Mutating a minibinder against a sigma-70 ECF-like protein

The target is an RNA polymerase sigma-70 ECF-like HTH domain-containing protein from Planctomycetota.

Target sequence: MISAGQTGDPDAQQALASLCESYWLPLYSYARRRVNHLDDAQEMTQAFFSELLEKNVIATATPERGRFRSYLLTAFKHFLSKQWEKAKAQKRGGGKQPLSLDFDSADSTFQIESESQRTADQIYDQQWAITLLGKVMQRLESDCQQSGKAEQFTHLKPFMIGDHPGITYQQVAQKLGLSEAAAKTAASRLRKQFGQLLRDEISQTVTDLNEIEDEIRSLFSVLSK

Starting binder sequence: DREYILSFVKRLSKLFPGEAEGISVIEAIKFFLILFLKRTVLGDDDDNDAGHFRSFLRRKRRQ

Backbone model:
Amino acid sequence: MISAGQTGDPDAQQALASLCESYWLPLYSYARRRVNHLDDAQEMTQAFFSELLEKNVIATATPERGRFRSYLLTAFKHFLSKQWEKAKAQKRGGGKQPLSLDFDSADSTFQIESESQRTADQIYDQQWAITLLGKVMQRLESDCQQSGKAEQFTHLKPFMIGDHPGITYQQVAQKLGLSEAAAKTAASRLRKQFGQLLRDEISQTVTDLNEIEDEIRSLFSVLSK
Amino acid sequence: DREYILSFVKRLSKLFPGEAEGISVIEAIKFFLILFLKRTVLGDDDDNDAGHFRSFLRRKRRQ
């Protein structure tokens, strides 16, 4: 696991950690759909992130806005293709044969045994969305802890979507020393804070405020498939 | 968190028993996250969780 290693370069470690936090699981999930063995998917994902760090790809701006996750997946696909050609050449030589058929032309047994209705690309996108929302929730929790509102966050988090079957606002308000109306207001504030934090997180991957709303629409689209 | 999401989706599934049969864990999570985003990003709209769930189920059957 990447988390088990610690480098002596704090800047490289922090950049790698940030990238892994957002993209490790999406890319690993993609690889798990494309390769036969768990260890191979893990090794390929680790090697890819090592190459990204070595080449400092994050520091070079991409020309296409709001699509960093697509750029990264495309780069990963190319990386996997190169690794597949190396394995076929036995010496890990760089073959440039089209690889589109080697994974998909795996016998019909693999295609039949894939019980998921989702393509590998959909798995990547959906896992990216889940990871992003989880990261934003963690930031909301951390912000509440730093402002002395950790208990408020814990008790009100279940109400961010709406009613909760096991608890009432009155019960939570009593525990927090609030009126029921104040607890409802605090839950509404948590929802708005989450939305702002989500937009802040997305803004780090786009260059134009209009692209933030496009990425949010993509988030809904990805989850609806 | 996952168990909370599954409990929420199961409660809604009781409103549409024939339509919600066999919903997977990942599909339940996706529906929960869609509704969560509507509440947090788009603001408070009506609390028509059941209607949103039914629409989600019909989209999955088309796919």

All structures here are computed, and every effect on binding is a prediction drawn from them rather than a measurement.

The first round makes the mutation F56N in the binder's third helix. Predicted affinity decreases sharply from the starting design. F56 has no consistent target contact, yet with asparagine the binder cannot be placed reliably. The contacts don't explain this, though the phenyl ring may support the binder's own fold.

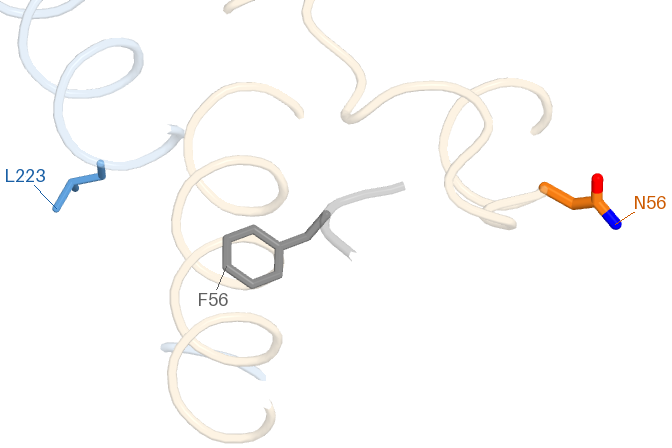
F56N laid onto the earlier pose near target L223, with the old side chain gray, the new one orange and the target blue. Throughout, dashed lines are the polar contacts of just the one model drawn; only those that persist from model to model count as bonds in the text.

The starting design remains the current lead, and the next round tries L33I in its second helix. The modelled interaction gets weaker. Leucine lies against target I130, L133 and L223, while the isoleucine variant has no dependable pose. The two are equal in size, so branching close to the backbone probably suits this hydrophobic patch less well.

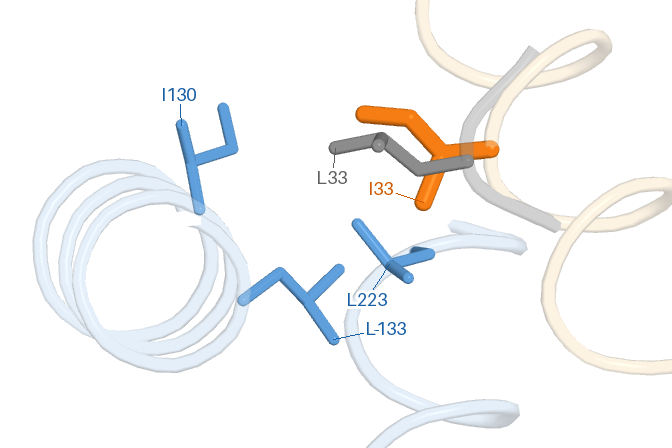
L33I with target I130, L133 and L223.

With R39I, further along that helix, predicted affinity decreases. The arginine hydrogen bonds to the backbone of target I161, and without it the binder's placement is uncertain. Isoleucine gives up reach, charge and hydrogen bonding at once, so any of these could matter.

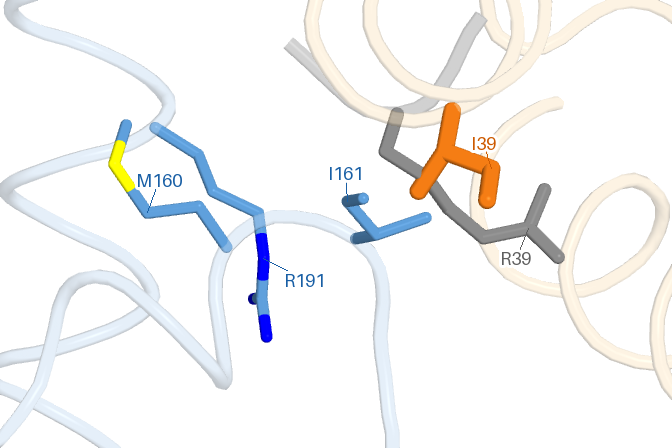
R39I with target M160, I161 and R191.

Next door, T40A makes the modelled interaction weaker. Threonine rests against target R191 and F194. The smaller alanine probably leaves that space underfilled, although the variant's pose is too uncertain to confirm it.

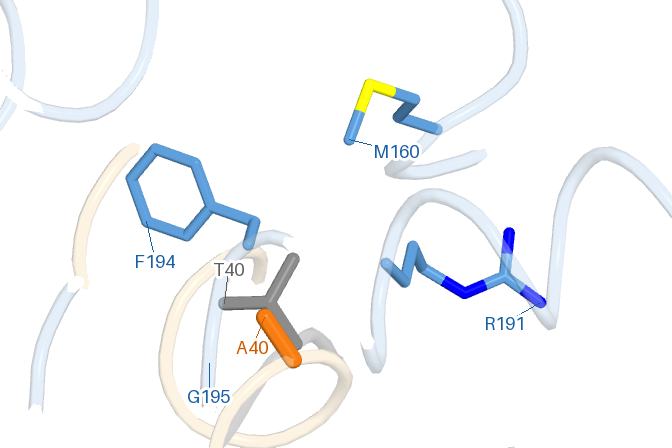
T40A with target M160, R191, F194 and G195.

Back in the third helix, F56V decreases predicted affinity. There is no steady target contact to lose, but the binder again lacks a reliable pose. The penalty is smaller than with asparagine, which would fit valine partly filling a hydrophobic role within the binder.

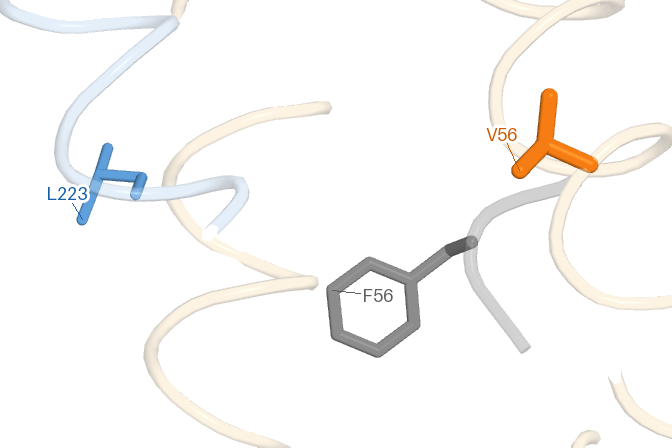
F56V laid onto the earlier pose, with target L223.

The next round puts D49V into the same helix, and the modelled interaction gets much stronger. Aspartate has no regular partner on the target, whereas valine sits against target loop residues I161 and G162. It likely helps by covering nonpolar surface, and perhaps by removing a negative charge near target D163. Elsewhere, binder F8 gains target H164 and P165 and binder L12 gains P165, while binder Y4 and L33 give up some contacts. This variant becomes the current lead.

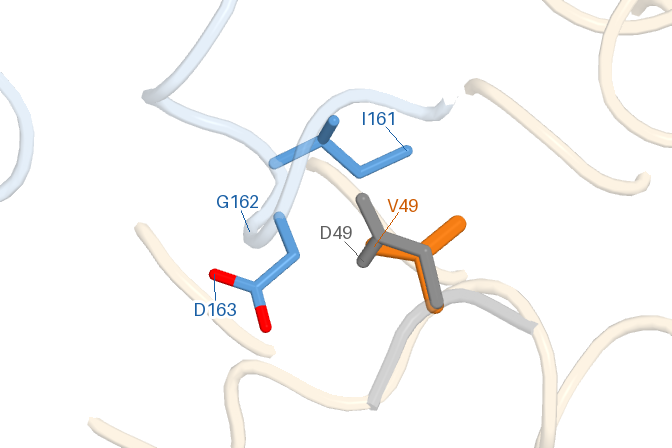
D49V with target I161, G162 and D163, the old binder laid onto the new pose.

Adding H52Y, also in the third helix, brings a large decrease in predicted affinity. Neither histidine nor tyrosine consistently touches the target. Binder Y4 regains a hydrogen bond to target P158, but the backbone hydrogen bond between binder D47 and target D163 disappears, so the larger ring may act indirectly by disturbing the binder's nearby loop.

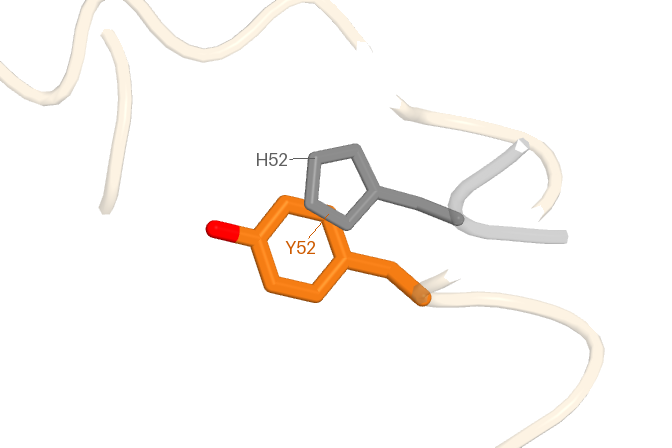
H52Y, with no target residue close enough to draw.

F32V, in the second helix, leaves predicted affinity about the same. Both side chains touch target I161, suggesting that a smaller hydrophobic group is enough here. Other contacts are traded: binder L15 picks up target P165, for example, while binder L35 loses target I161. The current lead keeps F32.

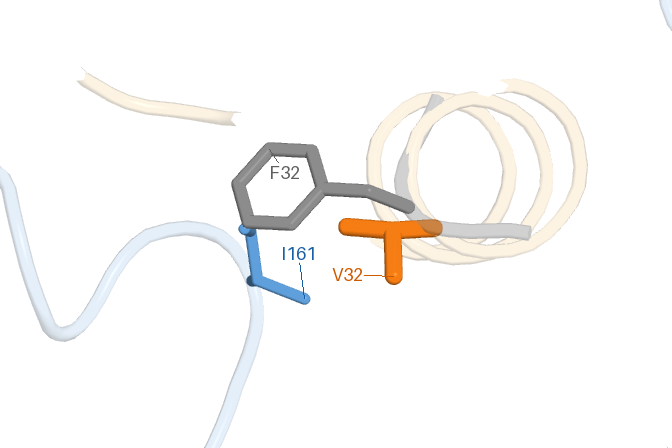
F32V with target I161.

The modelled interaction gets weaker with V41T, late in the second helix. Valine leans on target I216, while threonine loses that contact and shows a hydrogen bond from its backbone to target R199. Replacing a methyl with a hydroxyl barely alters shape, so the likely cost is polarity at a hydrophobic spot.

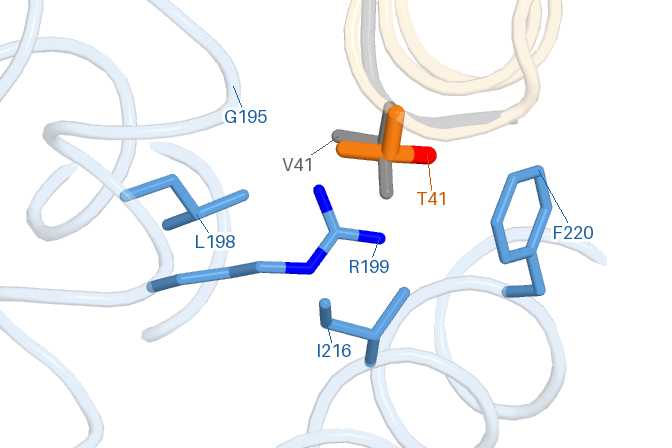
V41T with target G195, L198, R199, I216 and F220.

In the first helix, L12Y decreases predicted affinity. Tyrosine keeps leucine's contact with target P165 and adds a hydrogen bond to the backbone of target D163. However, binder F8, I29 and L33 lose their contacts with target P165, I130 and L133, respectively. Making room for the ring may cost more than the new bond returns.

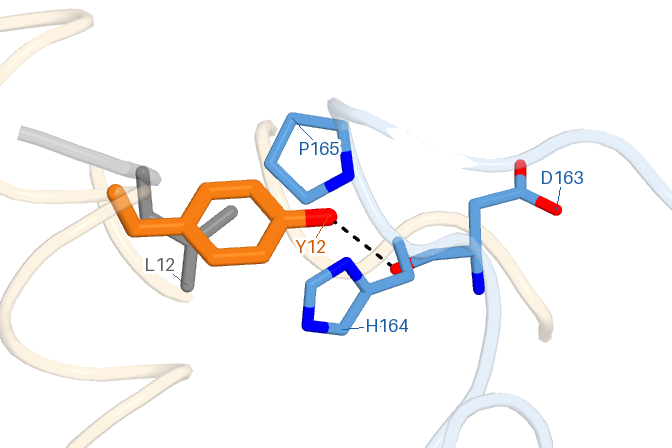
L12Y with target D163, H164 and P165.

The following round tries F36Y in the second helix, and the modelled interaction weakens. Either ring sits among target M137, M160, I161 and F194, so the contacts alone give no reason. All these partners are nonpolar, and the added hydroxyl plausibly sheds water without finding a hydrogen bond in return.

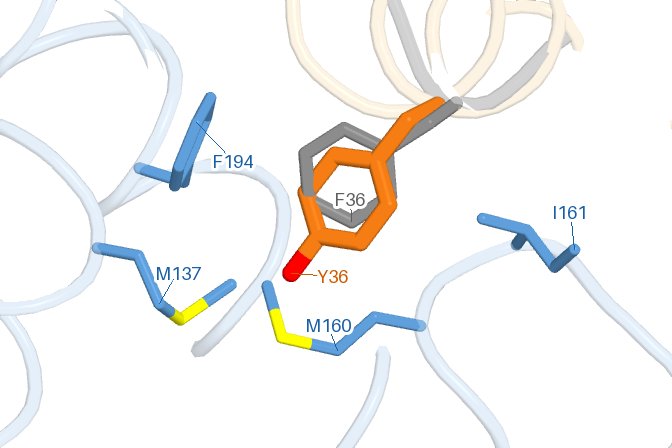
F36Y with target M137, M160, I161 and F194.

Predicted affinity is essentially unchanged by R39K. Like arginine in the current lead, lysine lies along target I161 and R191, close to the latter's positive charge, but it lacks the hydrogen bond to the I161 backbone. That bond seems dispensable here. Taken with R39I, tested before D49V, this suggests that a long, flexible, charged side chain is what suits the position. R39 stays.

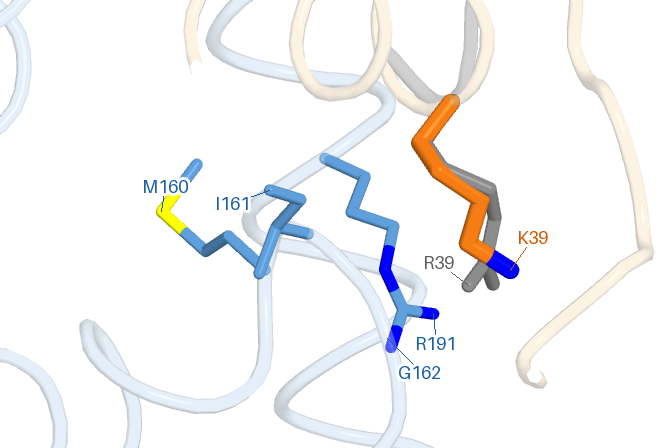
R39K with target M160, I161, G162 and R191.

At the end of the second helix, L42Y gives a weaker modelled interaction. Both residues touch target F220, and the only contact lost is a distant one between binder I29 and target I130. The cause is unclear, but offering one aromatic ring to another is no guarantee of a better fit.

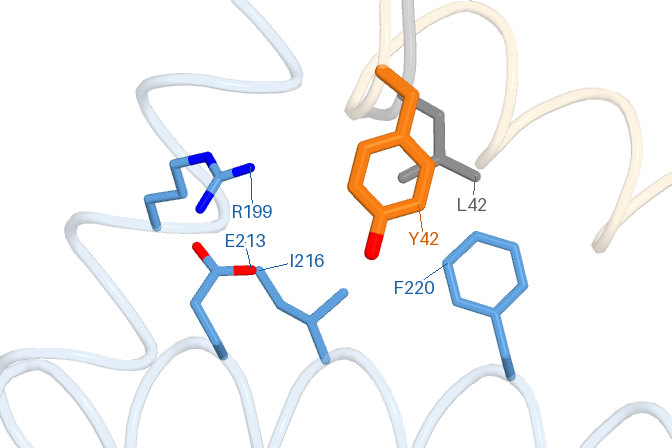
L42Y with target R199, E213, I216 and F220.

Earlier in that helix comes K30V, and predicted affinity decreases steeply. Lysine runs along target L223 and hydrogen bonds to the backbone of K225, the target's last residue. Valine only grazes L223, and its side chain cannot make that bond. Both the length and the amino group of lysine probably help secure this end of the target.

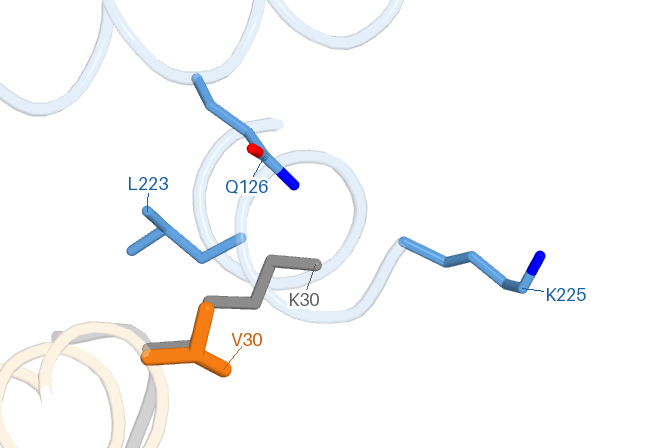
K30V with target Q126, L223 and K225.

With D1M, at the binder's N terminus, predicted affinity increases. The aspartate forms a salt bridge with target K157 in the starting design, but in the current lead it merely brushes target G134. Methionine settles against target L133, G134 and M137, a nonpolar surface that should suit its flexible, hydrophobic chain. Binder Y4 also moves from target P158 to K157, hydrogen bonding to its backbone. The mutation is kept.

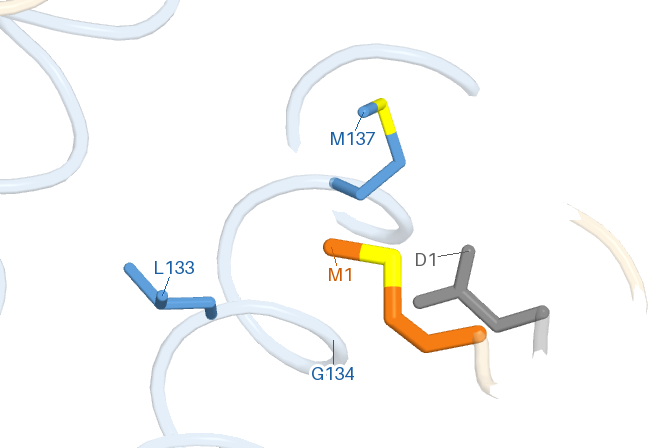
D1M with target L133, G134 and M137.

The best design of the series carries D49V and D1M. Its interface is confidently predicted, and its modelled interaction is much stronger than that of the starting design.

Final binder sequence: MREYILSFVKRLSKLFPGEAEGISVIEAIKFFLILFLKRTVLGDDDDNVAGHFRSFLRRKRRQ

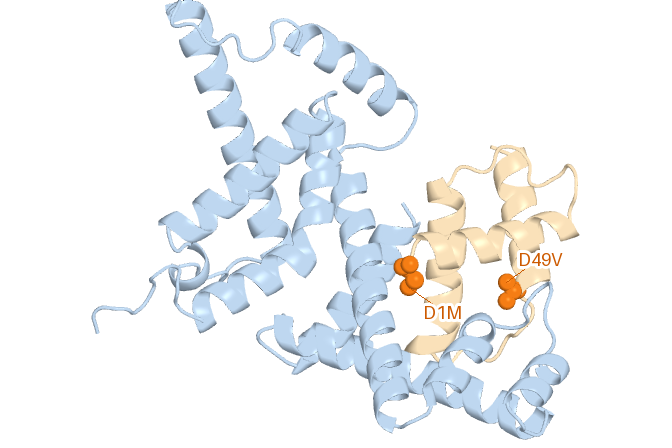
The whole final complex, with the target pale blue, the binder pale orange, and binder M1 and V49 as orange spheres.

Against this target, the predictions favor a largely hydrophobic interface built around the binder's second helix. Binder F36 supplies a plain aromatic ring to target M137, M160, I161 and F194. Binder L33, V41 and L42 supply aliphatic side chains to target L223, I216 and F220, respectively, and binder T40 fits against target R191 and F194. Lysine is preferred at binder position 30, reaching the target's terminal backbone, while position 39 accepts arginine or lysine and position 32 phenylalanine or valine.

Around that helix, the predictions favor nonpolar residues over aspartate at binder position 49, facing target I161 and G162, and position 1, facing target L133, G134 and M137. They disfavor added hydroxyls at binder positions 36 and 41, tyrosine at 12 and 42, alanine at 40, and side chains branched near the backbone at 30, 33 and 39. They also favor keeping binder H52 and F56, even though neither has a steady contact with the target.